# A nanobody against a DUF2262 protein from Bacillota

The site on this DUF2262 domain-containing protein from Bacillota mixes exposed nonpolar side chains with aspartates and glutamates. A binder has to cover the oily surface without stranding those carboxylates away from water or a polar partner. All structures and binding effects described here are predictions, and none has been measured.

Target sequence: MNFDESLQQYTYEHEGVTFVWDEEPDCDFIDKVELLSKNYQENLNRIINFMLADLKEMYGEVSEEDVKNKLGKPIIDYNQGIVSYCEQTFDDWHLFEFEFLDDQFETLKCFSVNG

Starting nanobody (VHH): QVQLVESGGGLVQAGGSLRLSCAASGFISDFYRMGWYRQAPGKQRELVAAIAESGTTTYGDSVKGRFTISRGNAKNTVYLQMNSLSVEDTAVYYCARKDLFPSSRRAFSFQAYWGQGTQVTVSS

This is the structural model for those sequences.
Amino acid sequence: MNFDESLQQYTYEHEGVTFVWDEEPDCDFIDKVELLSKNYQENLNRIINFMLADLKEMYGEVSEEDVKNKLGKPIIDYNQGIVSYCEQTFDDWHLFEFEFLDDQFETLKCFSVNG
Amino acid sequence: QVQLVESGGGLVQAGGSLRLSCAASGFISDFYRMGWYRQAPGKQRELVAAIAESGTTTYGDSVKGRFTISRGNAKNTVYLQMNSLSVEDTAVYYCARKDLFPSSRRAFSFQAYWGQGTQVTVSS
């Protein structure tokens, strides 16, 4: 677990998912983020389908397989309920983000492309 | 503040090779993309190559297979190996870095940094 001075947040990576949060976490938080990492991976198809229409509108012909290959590693801000993709390869400039309202990623909203 | 220092540009004959390097210093994020853009006279600046913190690389279409971006032993350094150079590669090459910063507690943004540029000239 590290503190990132640029983000002013604590960071933890588990199985290709990076978590950030504002305050020093307690030990129960680590168990929770590891479970959340598993939930992210298990629900990745739902997450991809949520954003697919917007990505098609912006980048043209985009398949689910394209999204899987081009999203890159997620950064999850658990306190804010936001997932960000700073390593996406659809283009070389933009950051993708969306909000999640539950630990199972069942309710997703506000997909955006920021740059 | 972040500083980017490029080196390795110059004059080279067509078919030749050149290696550019760029070192970032100052207060930098662990969440970043770094690489090279180029601009020829009268043209828009274009992506040449970039590498993310994870090691994921992206290349411009005109340089695929000829140029390779890599990271050095120092985590804040990138190299661009340029092979099979042609006159069309003549440009000012800019090191660029985008670091992730908070823009609000509910979102991030990229902060972009640019080097001064280094001239690459390919003679026929």

Numbering is sequential along each chain and follows no antibody scheme. At the start, the binder's CDR1 lies by target D4 to L7, CDR2 meets target K73 and E87, and CDR3 covers target L7, C86 and L95. The framework rests against target D92 and W93. Each variant mutates the incumbent, the best design so far, and is compared with it.

## CDR3 and CDR1 along the nonpolar patch

P102Y is predicted to be harmful, so the starting design stays. Like the proline, the CDR3 tyrosine touches target L7, and it adds a main-chain hydrogen bond with target S6. However, binder F108 loses its backbone bond to target E97, and binder A112 leaves target W93. The local gain may come at the cost of how the rest of the loop sits.

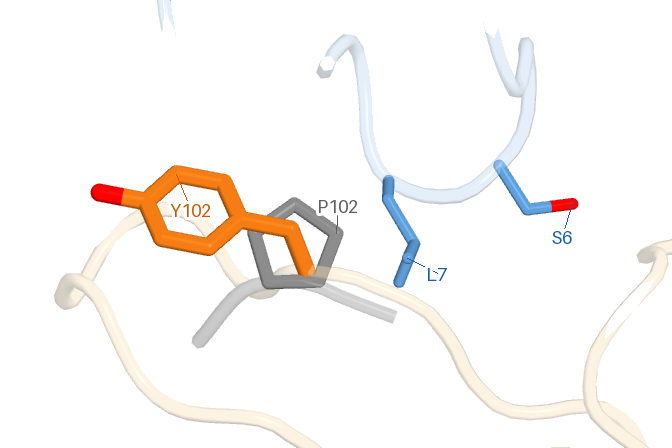
P102Y beside target S6 and L7, with the old side chain gray, the new one orange and target residues blue. Here and below, any dashes link polar atoms that lie close in one sampled model; the description keeps to bonds found in a majority of the models.

F110K gives a far poorer predicted binder and is dropped. The CDR3 phenylalanine lies against target C86 and L95, whereas the lysine variant cannot be placed reliably. A charge is probably costly on this nonpolar surface.

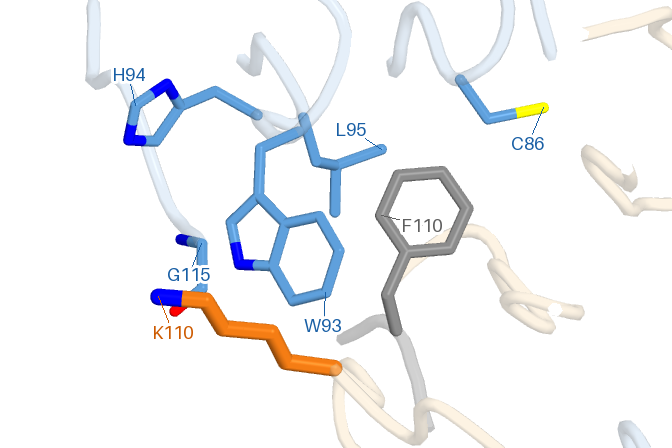
F110K laid onto the earlier design's pose, near target C86, W93 and L95.

D30P is predicted to be helpful and becomes the incumbent. The CDR1 aspartate sits close to target D4, one negative charge beside another. Proline instead nestles against target D4 and L7, and binder F31 gains contact with target V20. Relief of the repulsion is a plausible cause.

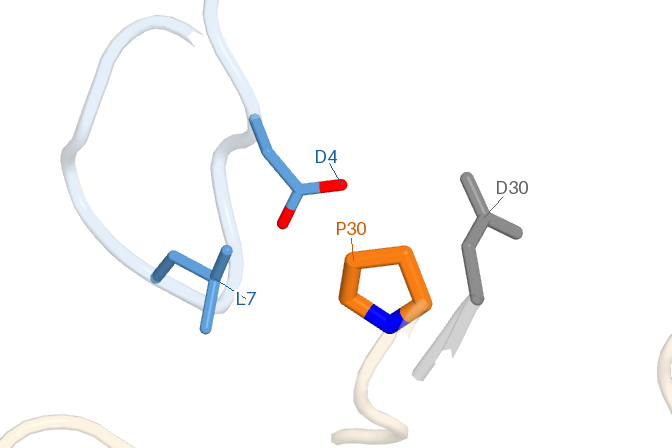
D30P with target D4 and L7.

A52T+A107G+F110L makes a better predicted binder, and all three mutations are carried forward. In CDR2, threonine keeps alanine's contact with target E87. In CDR3, glycine turns a marginal contact into a backbone hydrogen bond with target Q80, which binder R106 now bonds to as well. Leucine retains target L95 but gives up C86. The credit cannot be assigned to any one mutation.

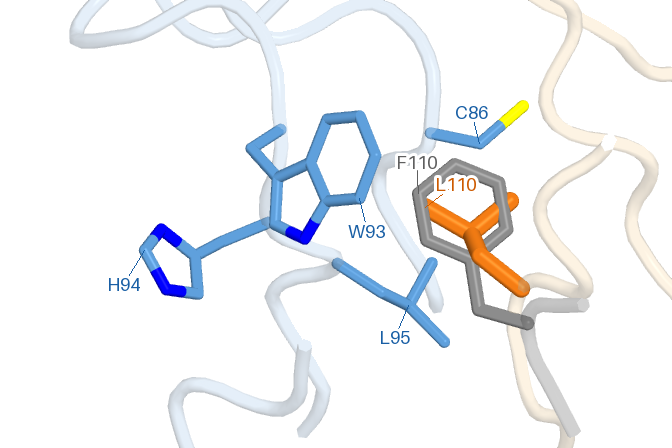
F110L among target C86, W93, H94 and L95.

With G107L, the design is a poorer predicted binder, so glycine stays. Leucine finds no lasting contact, and the bonds from binder positions 107 and 106 to target Q80 both disappear. This stretch of CDR3 may need a small residue to approach the target.

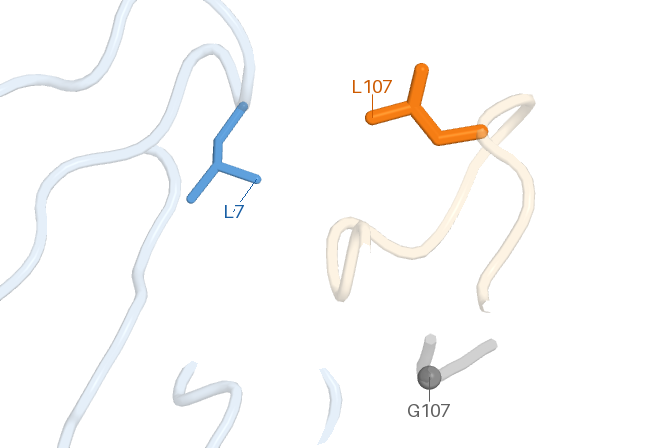
G107L near target L7, with the old binder laid onto the new pose.

## CDR2 and the target's acidic residues

T56I is predicted to be helpful and joins the incumbent. The CDR2 threonine only grazes target T89, and isoleucine is similarly loose beside target G72, E87 and T89, so local contacts explain little. The pose shifts, however: binder R33 forms a salt bridge with target D92, binder T52 hydrogen-bonds to target E87, and binder F31 reaches target C86. The benefit may be indirect.

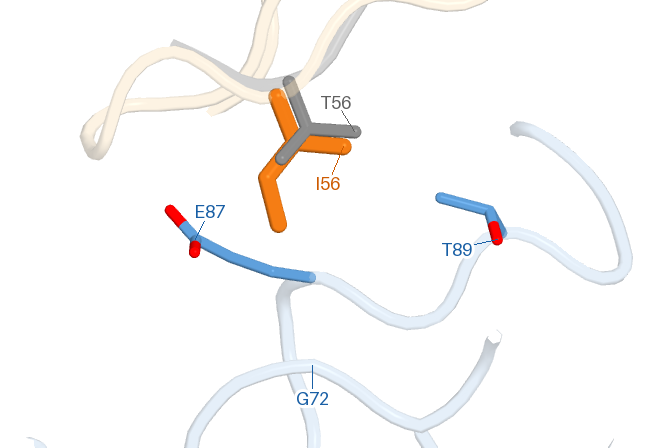
T56I beside target G72, E87 and T89.

R33N+P102I+R105H is predicted to be very harmful and is discarded. In CDR1, R33 bonds to the backbone of target C86, Q88 and D91 and pairs with D92, while the shorter asparagine keeps only the C86 bond. In CDR3, histidine loses R105's salt bridges to target D22 and D77, and position 102 moves from target C86 to L7. Removing arginines from an acidic surface is a likely cost, though the effects are not separated here.

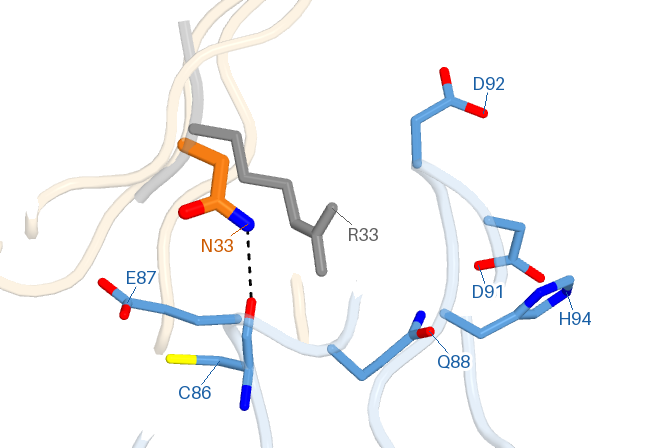
R33N with target C86, E87, Q88, D91 and D92.

## The CDR1 edge and the base of CDR3

I28L is predicted to be harmless but brings no gain, and the incumbent stands. Both isomers bond to target S6 through the backbone, which may explain the indifference. The pose shifts and binder R33 loses its salt bridge to target D92, so that loss need not signal a poorer design.

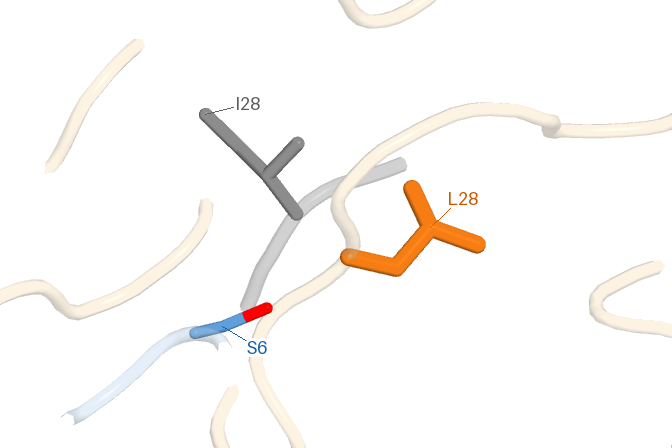
I28L next to target S6.

L110D yields a poorer predicted binder and is not kept. In the incumbent, leucine now rests on target W93 and G115, whereas aspartate only brushes target L95, N114 and G115. As with lysine, a charged group seems a poor substitute for nonpolar contact here.

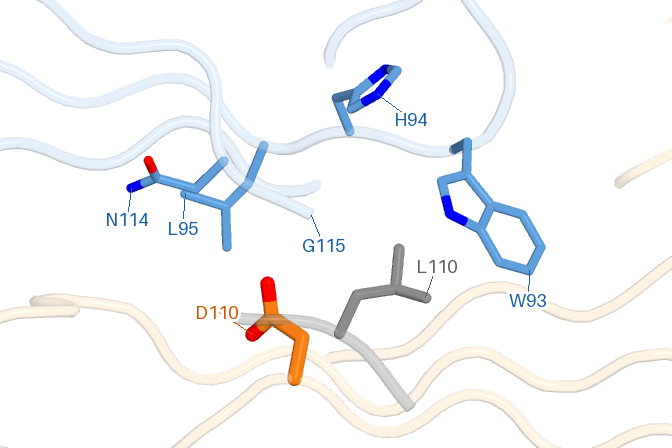
L110D with target W93, L95, N114 and G115.

S29Y is predicted to be strongly harmful, so serine remains. It hardly reaches target S6, while tyrosine presses against target E5 and S6. The pose shifts, and binder E53 loses its salt bridge to target K73. The ring may gain its contacts in CDR1 by displacing the binder elsewhere.

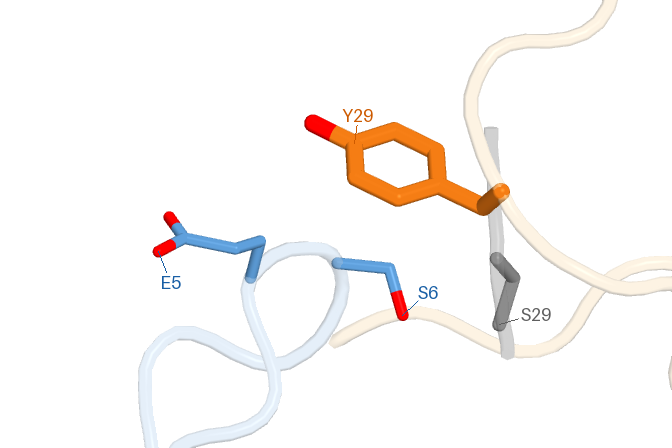
S29Y by target E5 and S6, with the old binder laid onto the new pose.

## Target E87 and the surrounding binder loops

T52N produces a much poorer predicted binder and is rejected. Threonine both hydrogen-bonds to target E87 and lies against it, but asparagine scarcely engages it. In the shifted pose, binder R33 also loses its bond to the backbone of target C86. Polarity alone seems insufficient here, and side-chain shape probably matters.

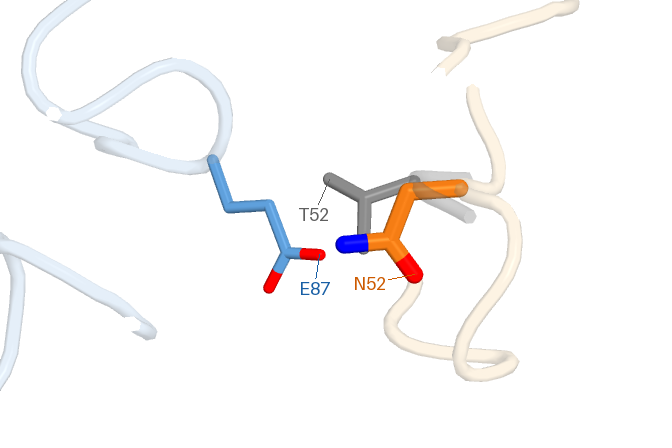
T52N beside target E87.

P30T leaves predicted binding about the same, and proline is retained. Threonine trades proline's contacts with target D4 and L7 for a hydrogen bond to D4. Since both neutral residues serve, the earlier gain probably owes more to removing aspartate than to proline's rigid ring.

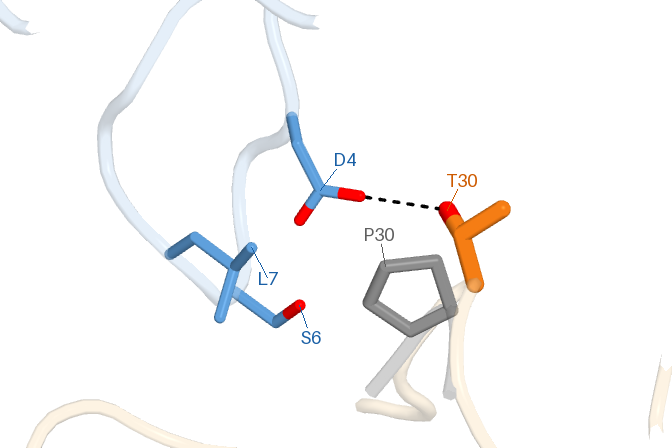
P30T with target D4, S6 and L7.

T52K+S109H+L110E is predicted to be severely harmful and is dropped. In the incumbent, T52 holds target E87, S109 touches target L95 and N114, and L110 covers target W93 and G115. The variant has no trustworthy pose from which to read new contacts. The result fits the earlier penalties for charge at binder position 110, but any of the mutations could contribute.

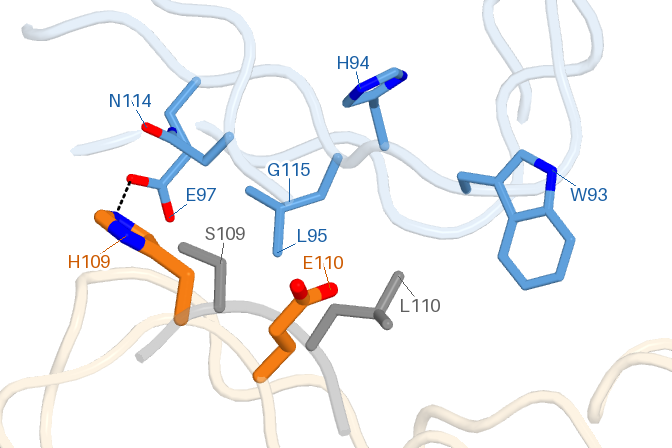
S109H+L110E near target W93, L95, E97, N114 and G115.

S54G+L100F+S109I is a far poorer predicted binder, leaving the incumbent in place. Glycine keeps the CDR2 backbone bond to target E87 but lacks the hydroxyl that also bonds to it. In CDR3, phenylalanine meets target C86 and L95 as leucine does, while isoleucine loses serine's contacts with target L95 and N114. The missing hydroxyl and the added bulk are both possible causes.

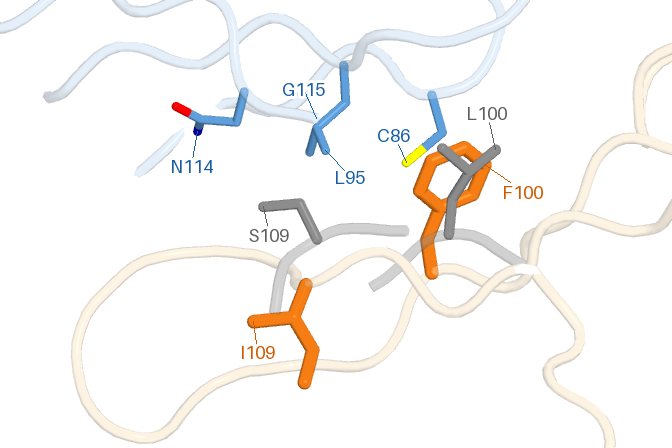
L100F+S109I with target C86, L95, N114 and G115.

T52H+E53Q+L100V is predicted to be harmful and is set aside. Histidine touches target E87 without threonine's hydrogen bond. Glutamine replaces a repulsion from target E87 with a hydrogen bond, but forfeits the salt bridge to target K73. The shorter valine reaches target C86 and no longer L95. Together, these losses appear to outweigh the relief of repulsion.

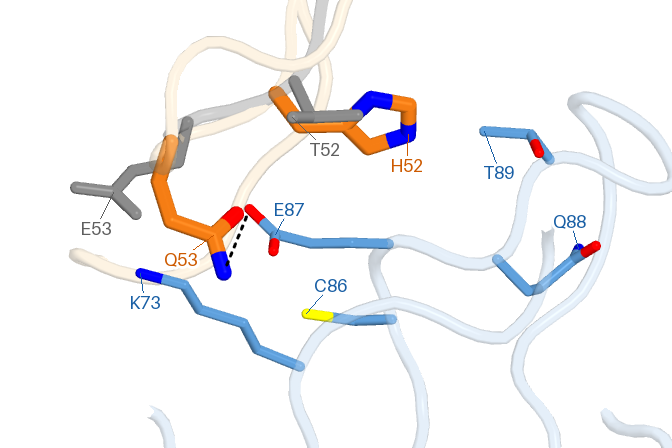
T52H+E53Q with target K73, E87 and their neighbours.

## The CDR3 flank and the CDR2 rim

R105L makes the design a poorer predicted binder, so arginine stays. It pairs with target D22 and D77 and lies along target Q80, whereas leucine makes no stable contact. This single mutation supports the inference that a long, positive side chain suits this acidic corner.

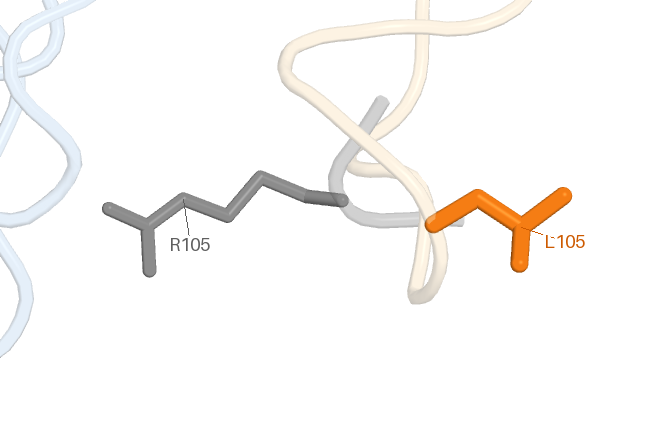
R105L with the old binder laid onto the new pose and no target residue close enough to draw.

S109E is predicted to be harmless, with no advantage that would displace the incumbent. Serine contacts target L95 and N114, while glutamate only skims L95, suggesting that those contacts are dispensable. Binder F31 also leaves target C86, as it does in many poorer variants, so that change alone does not explain their outcomes.

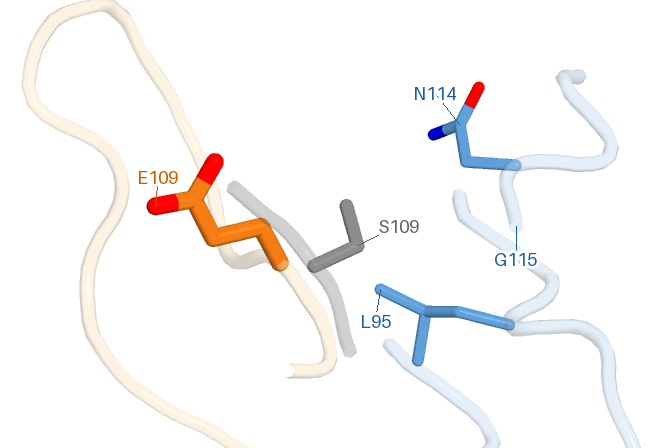
S109E beside target L95, N114 and G115.

L110Y is a much poorer predicted binder and is not adopted. Tyrosine contacts target L95, N114 and G115 and hydrogen-bonds to the G115 backbone, but gives up leucine's contact with target W93 as the pose shifts. Phenylalanine is accommodated here in the starting design, so the trouble may lie in the hydroxyl or in how a ring fits the present pose.

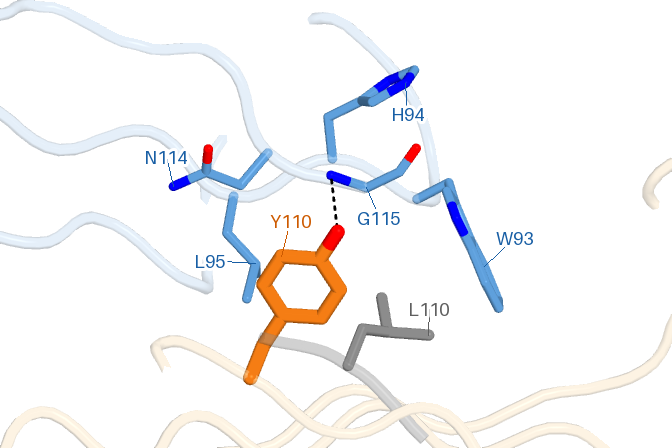
L110Y among target W93, L95, N114 and G115.

I56R is predicted to be very harmful, and isoleucine stays. In place of isoleucine's faint contacts, arginine hydrogen-bonds to target T89 and to the backbone of target N69 and E87. The pose shifts, with binder R33 and K98 losing interactions with target D92. Harmless variants show similar losses, so the contacts do not explain the size of the penalty.

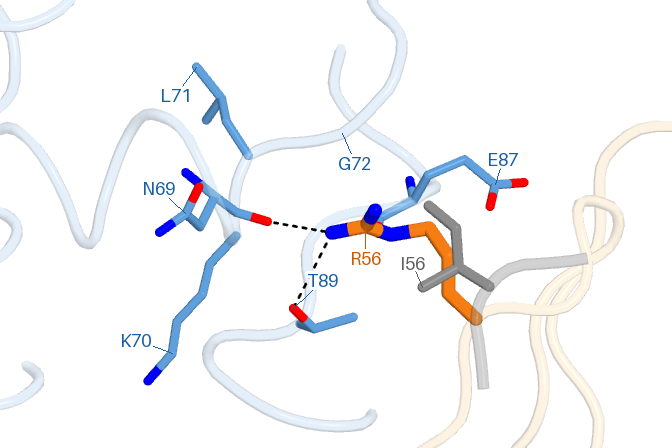
I56R with target N69, G72, E87 and T89.

## The whole interface

The best design is D30P+A52T+T56I+A107G+F110L, a far better predicted binder than the start, with a confidently modelled interface.

Final nanobody: QVQLVESGGGLVQAGGSLRLSCAASGFISPFYRMGWYRQAPGKQRELVAAITESGITTYGDSVKGRFTISRGNAKNTVYLQMNSLSVEDTAVYYCARKDLFPSSRRGFSLQAYWGQGTQVTVSS

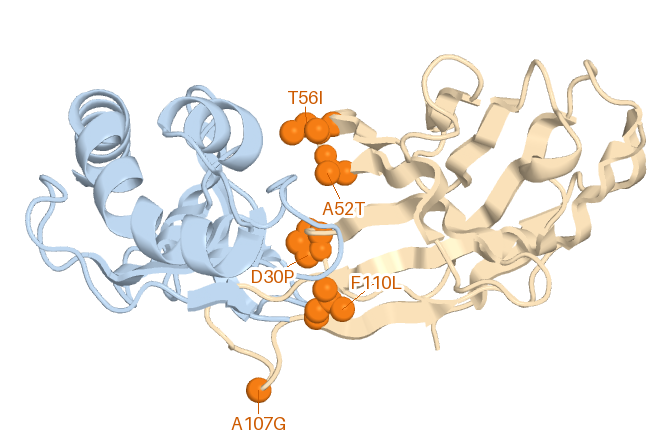
The final complex, with the target pale blue, the binder pale orange and side chains that differ from the start as orange spheres.

The predictions favor a binder that covers the nonpolar patch and meets the surrounding acids with positive or hydrogen-bonding groups. Binder F31 and L100 cover the surface formed by target L7, I75, C86 and L95, while binder Y37, L110, A112 and W114 surround target W93. Binder R33 and K98 pair with target D92, R105 with target D22 and D77, and E53 with target K73. The small hydroxyl side chains of binder T52 and S54 hold target E87. Several of these roles rest on modelled contacts alone, whereas T52, R105 and L110 also have support from single mutations.

Elsewhere on the binder, the predictions favor a neutral residue such as proline or threonine at 30, isoleucine at 56, and small residues at 29 and 107. They tolerate leucine at 28 and glutamate at 109. They disfavor aspartate at 30, asparagine at 52, arginine at 56, tyrosine at 102, and either a charge or tyrosine at 110. Larger side chains deserve particular caution here, because several add local contacts while lowering predicted binding.